Client: The target is a thioesterase domain-containing protein from Euechinoidea.

Target sequence: MSLNGSMKRAADVLKFCAKSKGFDNIFSSLKLVAATPNKVTAEYVVKIEHCNHFGTLHGGFTATAVDFMTSLALIVDEEDSRPGVSLNLSVNYMKALKVGDKVTLEGEVMRKGRSVAYTTARIFNEKGDLAAHGTHIKHLGHS

Starting minibinder: GRSLAEQIAEFERRMRAAKRLYEVDPDEPASAEELEEIIEYVLLFFPRSARRKIRAYLRDNPEFRAYLARLR

This is the structural model for those sequences.
Amino acid sequence: MSLNGSMKRAADVLKFCAKSKGFDNIFSSLKLVAATPNKVTAEYVVKIEHCNHFGTLHGGFTATAVDFMTSLALIVDEEDSRPGVSLNLSVNYMKALKVGDKVTLEGEVMRKGRSVAYTTARIFNEKGDLAAHGTHIKHLGHS
Amino acid sequence: GRSLAEQIAEFERRMRAAKRLYEVDPDEPASAEELEEIIEYVLLFFPRSARRKIRAYLRDNPEFRAYLARLR
Repeated sequence: MSLNGSMKRAADVLKFCAKSKGFDNIFSSLKLVAATPNKVTAEYVVKIEHCNHFGTLHGGFTATAVDFMTSLALIVDEEDSRPGVSLNLSVNYMKALKVGDKVTLEGEVMRKGRSVAYTTARIFNEKGDLAAHGTHIKHLGHS
Repeated sequence: GRSLAEQIAEFERRMRAAKRLYEVDPDEPASAEELEEIIEYVLLFFPRSARRKIRAYLRDNPEFRAYLARLR
């Protein structure tokens, strides 16, 4: 089964994460749904090890997912892959997500200039409600 | 842009960092499959033309590829 270029790039990131000792290993269970340049969608079933003791998804995990999905959205652009470094990460929490919930993660580049990118991520519950929304401003460096 | 030598040096630096994160036996060289996965991940961070040149260099210089398998 062949993948388009953006899908392949996203898959390669997840393959590395699955075997990595690094922090992003927590995303090894993400299932890619779609990718085009500057936009990526994945699904994730809430795991108990990512939750607080009430069984709801930890707010820190959600913030890390925003960071990851927005960075992945920059990586999937085969023509201009510059994931950069964070300048600002902001997350608004709107609905709780519980162990076993199937969620949709969406990362998208809204604007990419010479040295700064403005990106967003959205996390939806299975009903399609917006459970969290984040923004991530990244410094891209010199090209 | 960067010269091929500069691109290979940057590629090596990134390979070292990525291998530190990759879950491999620290007492054994990376297998061919493991090394390919790491290489493909690292190449994501290079422009298309640089990726092409780096792949050619790896193909043409098997001793460098062997060195990367043992890189710590």

Consultant: The structures and the changes in binding are all computed predictions, not measurements.

Client: What does Glu37Asp do? Binder Glu37, in helix 2, rests against target Lys15 and forms a salt bridge with target Lys19.

Consultant: Predicted affinity increases, so this becomes the best design so far. Asp37 still touches Lys15, and its salt bridge moves to that lysine, which the shorter acid may reach more comfortably.

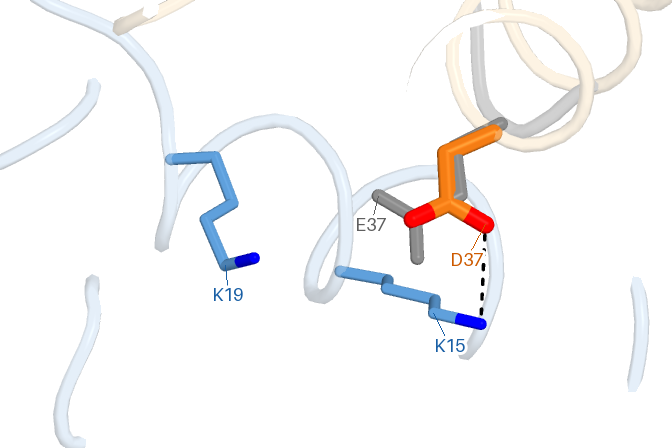
Glu37Asp, with the old side chain gray, the new one orange, and target Lys15 and Lys19 blue. These views use one predicted model apiece and draw its polar contacts as dashes; some don't hold up in repeat predictions, and the text doesn't count them.

Client: And Leu21Asp? Leu21, in helix 1, shares a backbone hydrogen bond with target Lys21.

Consultant: It ranks far lower, and Leu21 stays. No reliable pose emerges. Aspartate could make the same backbone bond, so the hydrophobic side chain probably matters too.

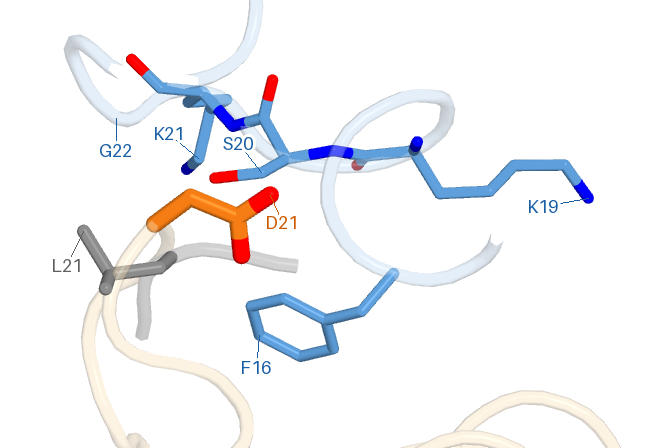
Leu21Asp overlaid on the earlier pose, near target Phe16, Lys19 and Lys21.

Client: Arg48, in helix 3, has a salt bridge to target Glu79. What about Arg48His?

Consultant: Predicted affinity decreases, so arginine remains. Histidine loses the bridge and only grazes target Glu78. Shorter and mostly uncharged, it probably suits this acidic loop less well.

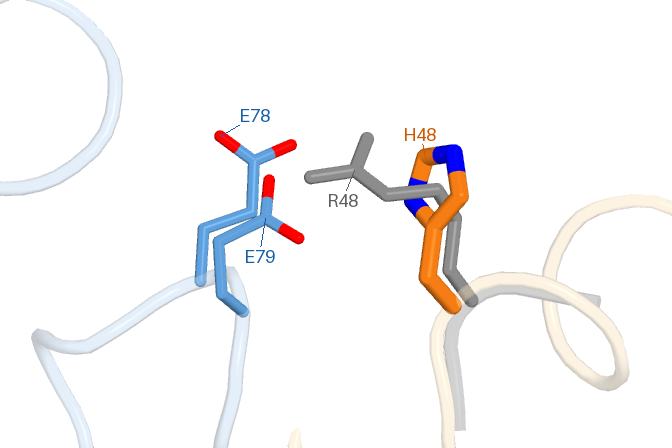
Arg48His beside target Glu78 and Glu79.

Client: How does Glu23Phe fare? This loop residue touches target Lys19 and Lys21, with a backbone hydrogen bond to the former.

Consultant: The rank is about the same, and Glu23 is retained. Phenylalanine keeps the bond and the Lys21 contact, suggesting that the backbone does most of the work here.

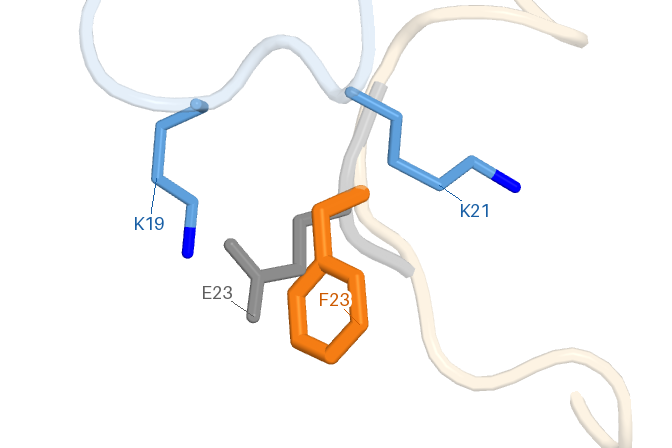
Glu23Phe with target Lys19 and Lys21.

Client: What about Tyr22Gln + Glu23Val + Phe45Met? Besides those Glu23 contacts, loop residue Tyr22 lies against target Phe16 and Lys19, and Phe45, in helix 2, against target Ile75 and Pro83.

Consultant: This variant ranks much lower and is dropped. It cannot be placed confidently on the target. Removing two aromatic rings may cost hydrophobic packing, but no single edit can be blamed.

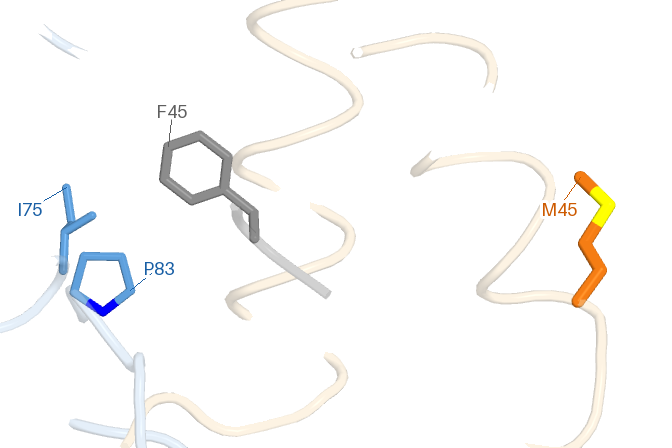
Phe45Met superimposed on the earlier pose, by target Ile75 and Pro83.

Client: Ala18, in helix 1, touches target Phe16. What happens with Ala18Trp?

Consultant: Predicted affinity decreases sharply, and alanine stays. The pose is uncertain, but a space that suits a methyl group may well be too tight for tryptophan.

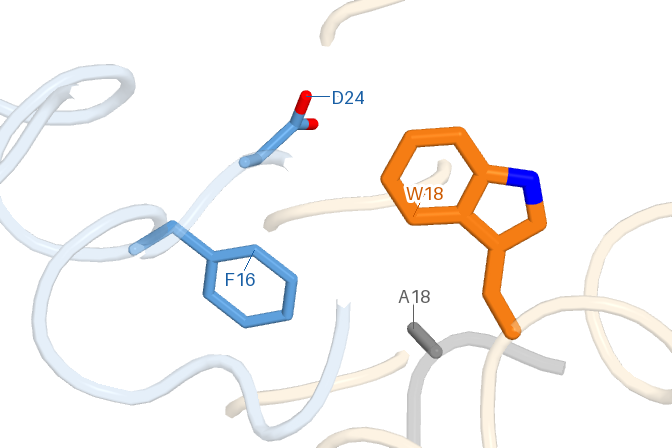
Ala18Trp with target Phe16 and Asp24.

Client: And Tyr41Trp? Tyr41, in helix 2, sits against target Val13 and Phe16.

Consultant: That ranks far lower, so Tyr41 remains. With no dependable pose, I can only infer that the larger ring fits this hydrophobic patch poorly.

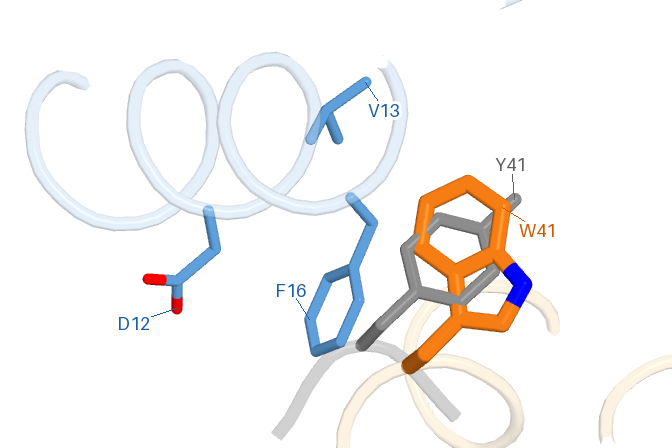
Tyr41Trp near target Asp12, Val13 and Phe16.

Client: What comes of Val24Gly + Glu40Asn + Leu44Ala? Loop residue Val24 has no lasting target contact. In helix 2, Glu40 lies near target Asp12, while Leu44 touches target Arg9 and Ile75, its backbone hydrogen-bonded to Arg9.

Consultant: The variant ranks higher, and all three edits carry forward. Asn40 rests against Asp12, Ala44's backbone bonds to target Arg9 and Ser81, and Gly24 stays off the interface. Binder Leu21 now reaches target Phe16, and Arg48 gains packing and a backbone bond with target Glu78. Less repulsion between acids and less bulk may let the binder settle closer, though the credit cannot be divided.

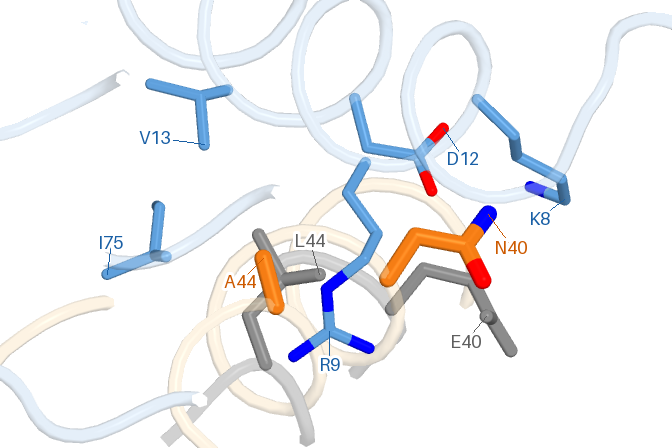
Leu44Ala + Glu40Asn with target Arg9, Asp12 and Ile75.

Client: How about Lys19Arg + Asp25Glu + Arg48Lys? Binder Lys19, in helix 1, and loop residue Asp25 make no persistent target contact; Arg48 now has salt bridges to target Glu78 and Glu79.

Consultant: Predicted affinity is essentially unchanged, and none is kept. Lys48 holds the packing and backbone bond with Glu78 but lacks the bridges. Binder Arg51 loses its own Glu78 bridge and nears target Lys8. The contacts don't explain why these losses cost so little.

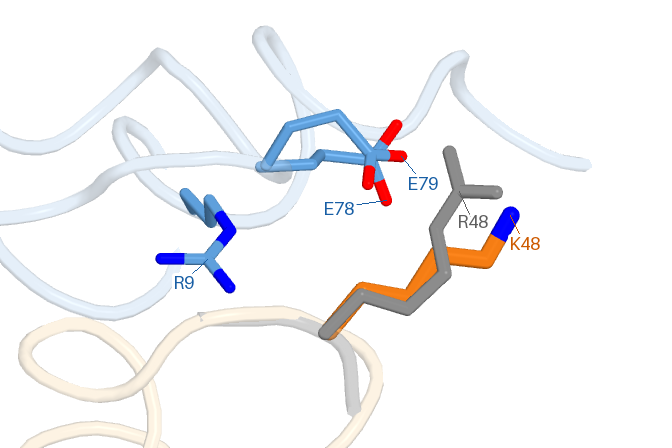
Arg48Lys with target Arg9, Glu78 and Glu79.

Client: What does Ala18Val do, where alanine meets target Phe16?

Consultant: It ranks lower and is set aside. Valine still touches Phe16, but even its modest branching may crowd the ring.

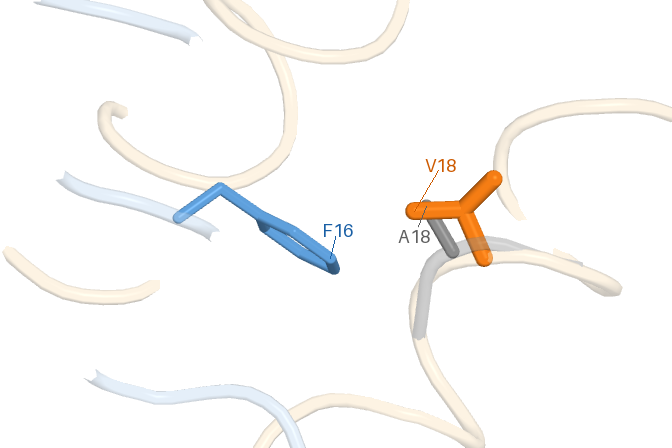
Ala18Val beside target Phe16.

Client: And Ile8Leu + Asp37Glu + Asn40Glu? Ile8, in helix 1, is off the interface; Asp37 pairs with target Lys15, and Asn40 touches target Asp12.

Consultant: Predicted affinity decreases, so the best design so far stands. Glu37 bridges to target Lys15 and Lys19, and Glu40 to target Lys8. However, Glu40 again puts an acid against Asp12, and binder Arg55 approaches Lys8. Repulsion may outweigh the added bridges, although the edits' effects aren't separated.

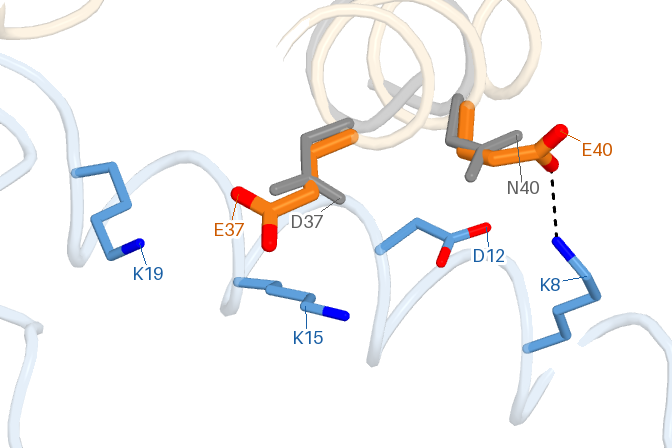
Asp37Glu + Asn40Glu with target Lys8, Asp12, Lys15 and Lys19.

Client: What about Asp25Ile, at a loop position with no regular target contact?

Consultant: The rank hardly moves, and Asp25 stays. Isoleucine doesn't engage the target either, which probably explains the tolerance.

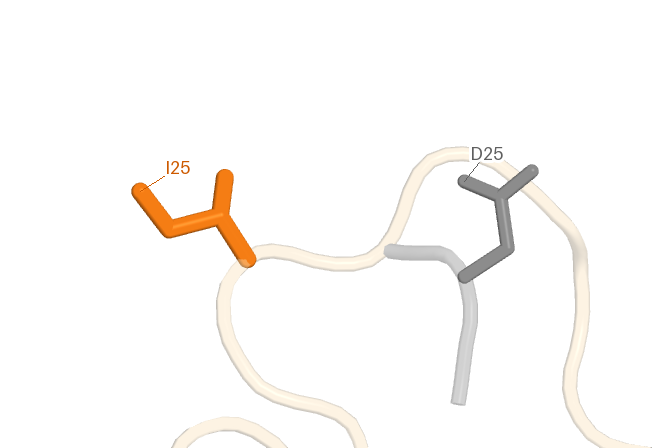
Asp25Ile, with the old binder overlaid on the new pose and no target residue close enough to draw.

Client: What of Arg2Gly + Tyr22Gln + Phe45Trp? Arg2, near the binder's start, has no stable target contact. Tyr22 touches target Phe16 and Lys19, and Phe45 touches target Ile75 and Pro83.

Consultant: Together they rank lower and are discarded. Gln22 keeps only Phe16, while Trp45 meets target Val13, Ser71 and Ile75. Backbone bonds from binder Glu23, Ala44 and Arg48 to target Lys19, Ser81 and Glu78, respectively, disappear. The combination may shift how the whole binder sits.

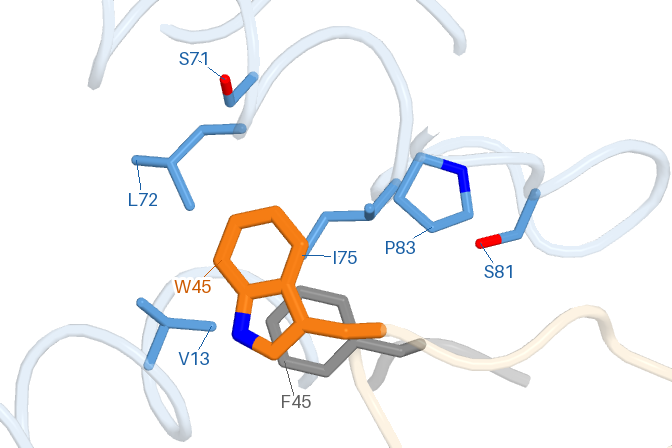
Phe45Trp among target Val13, Ser71, Ile75 and Pro83.

Client: And Tyr22Trp + Ala44Trp + Arg48Ile? Tyr22 lies on target Phe16 and Lys19, Ala44's backbone bonds to target Arg9 and Ser81, and Arg48 pairs with target Glu78 and Glu79.

Consultant: There is a large decrease in predicted affinity, and nothing carries forward. Trp22 keeps both neighbours. Trp44 presses against target Arg9 and Asp12, bonding to Asp12 but no longer to Arg9, and Ile48 merely touches Glu78. Binder Asn40 loses Asp12, and Arg51 its Glu78 bridge. Bulk at 44 and lost charge at 48 could both contribute.

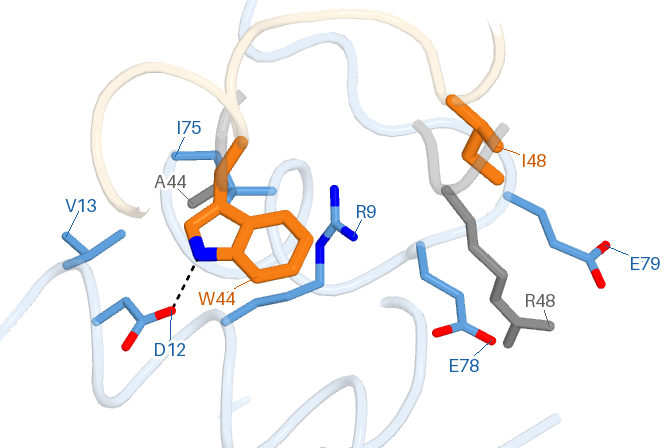
Ala44Trp + Arg48Ile with target Arg9, Asp12, Glu78 and Glu79.

Client: What does Ala44Phe do alone, given alanine's backbone bonds to target Arg9 and Ser81?

Consultant: It ranks far lower, leaving Ala44 in place. The ring touches target Arg9, Asp12, Val13 and Ile75, but the Arg9 bond goes. Binder Leu21, Asn40 and Tyr41 also lose target Phe16, Asp12 and Val13, respectively. The ring seems to act as a wedge, gaining contacts at its neighbours' expense.

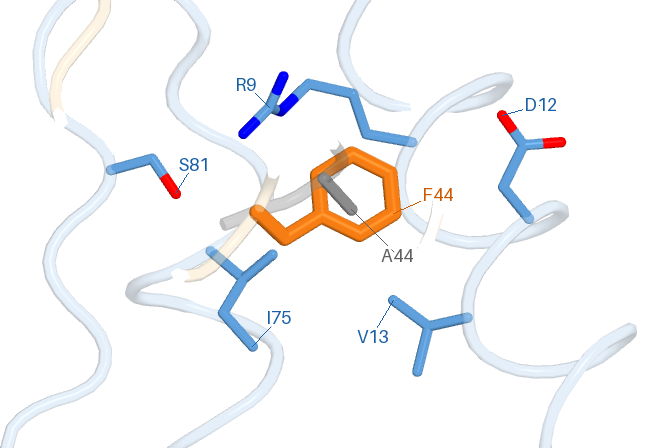
Ala44Phe among target Arg9, Asp12, Val13, Ile75 and Ser81.

Client: How does Ala18Glu fare, at the contact with target Phe16?

Consultant: Predicted affinity decreases steeply, and the edit is dropped. No trustworthy pose results; a longer, charged side chain probably sits poorly against a nonpolar ring.

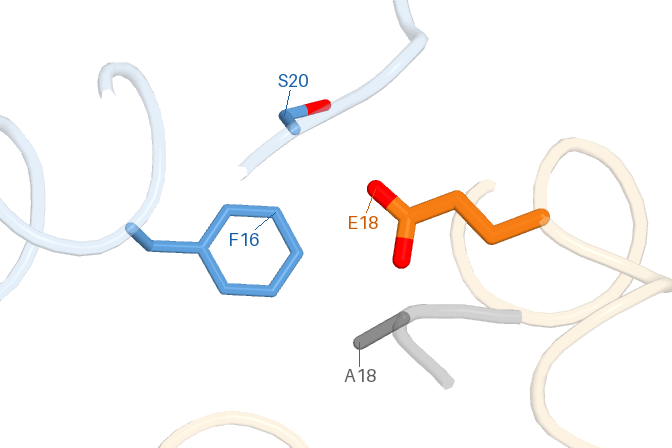
Ala18Glu placed on the earlier pose, near target Phe16 and Ser20.

Client: And Ala18Trp on the best design so far, where alanine still touches target Phe16?

Consultant: Again it ranks far lower and isn't kept. This time Trp18 is seen against Phe16, but binder Leu21 loses its contact with that ring, consistent with crowding.

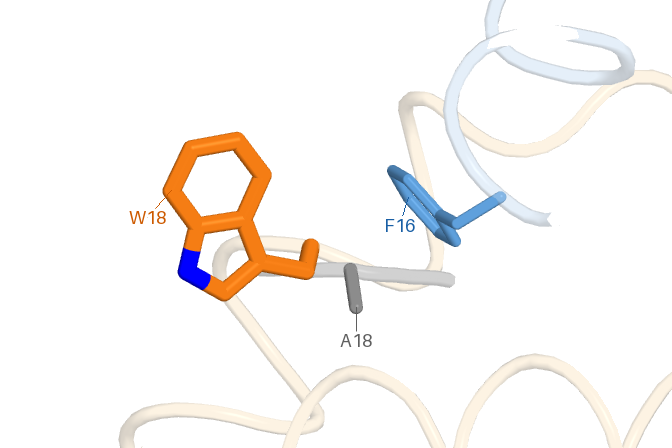
Ala18Trp next to target Phe16.

Client: What about Tyr22Arg, replacing the ring that lies on target Phe16 and Lys19?

Consultant: Predicted affinity decreases, so tyrosine stays. Arginine touches both but brings positive charge beside target Lys19. Binder Glu23 loses its backbone bond to that lysine and picks up target Lys21, so repulsion may be displacing the loop.

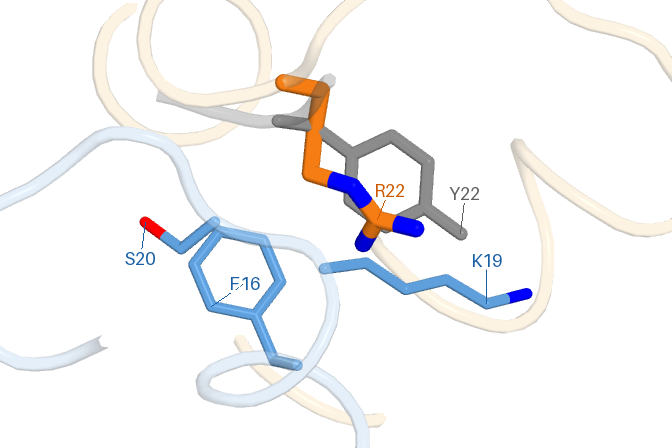
Tyr22Arg with target Phe16, Lys19 and Ser20.

Client: And Arg51Ala? Arg51, in helix 3, forms a salt bridge with target Glu78 and lies near target Arg9.

Consultant: This ranks higher and is kept. Ala51 makes no sustained target contact, and binder Arg55 now sits near target Lys8. Relieving repulsion with Arg9 plausibly outweighs both that new like-charge pairing and the lost bridge.

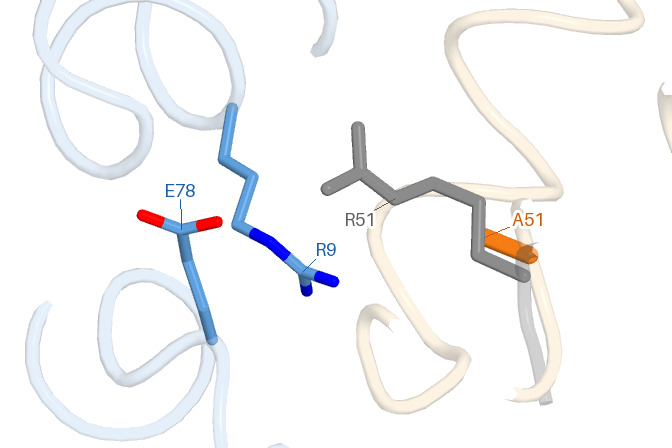
Arg51Ala with target Arg9 and Glu78.

Client: Which design is best overall?

Consultant: The one carrying Val24Gly + Glu37Asp + Glu40Asn + Leu44Ala + Arg51Ala. It ranks far higher than the start, and its interface is predicted with confidence.

Final sequence: GRSLAEQIAEFERRMRAAKRLYEGDPDEPASAEELEDIINYVLAFFPRSAARKIRAYLRDNPEFRAYLARLR

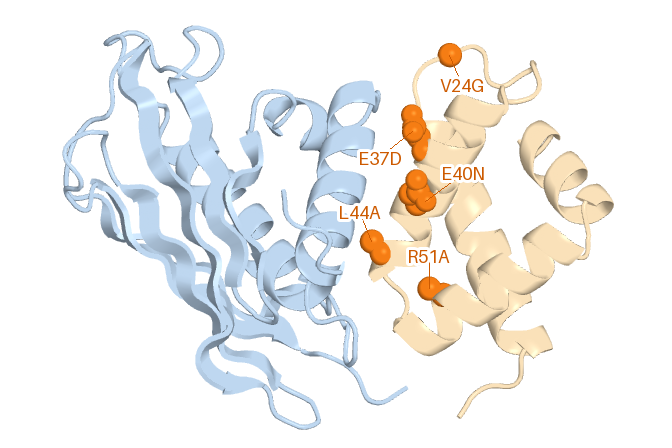
The final complex, with the target pale blue, the binder pale orange, and side chains that differ from the start as orange spheres.

Client: So what does this target want from a binder?

Consultant: The predictions favor a snug hydrophobic fit around target Phe16, supplied by binder Ala18, Leu21, Tyr22, Ile38 and Tyr41, with Phe45 covering target Ile75 and Pro83. Backbone hydrogen bonds from binder positions 21, 23, 44, 46 and 48 flank this packing. Alanine is preferred at 18 over every replacement tried, and at 44 over phenylalanine.

Around the edges, they favor a short acid at 37 for target Lys15, a long positive side chain at 48 by target Glu78, and alanine over arginine at 51 near target Arg9. Neutral Asn40 appears to suit target Asp12, though that evidence comes only from combined edits. Binder positions 23 and 25 look tolerant.

They argue against bulky rings at 18 and 44, tryptophan at 41, acids at 18 and 21, and arginine at 22. An extra contact or salt bridge is no guarantee of higher predicted affinity when it brings crowding or repulsion with it.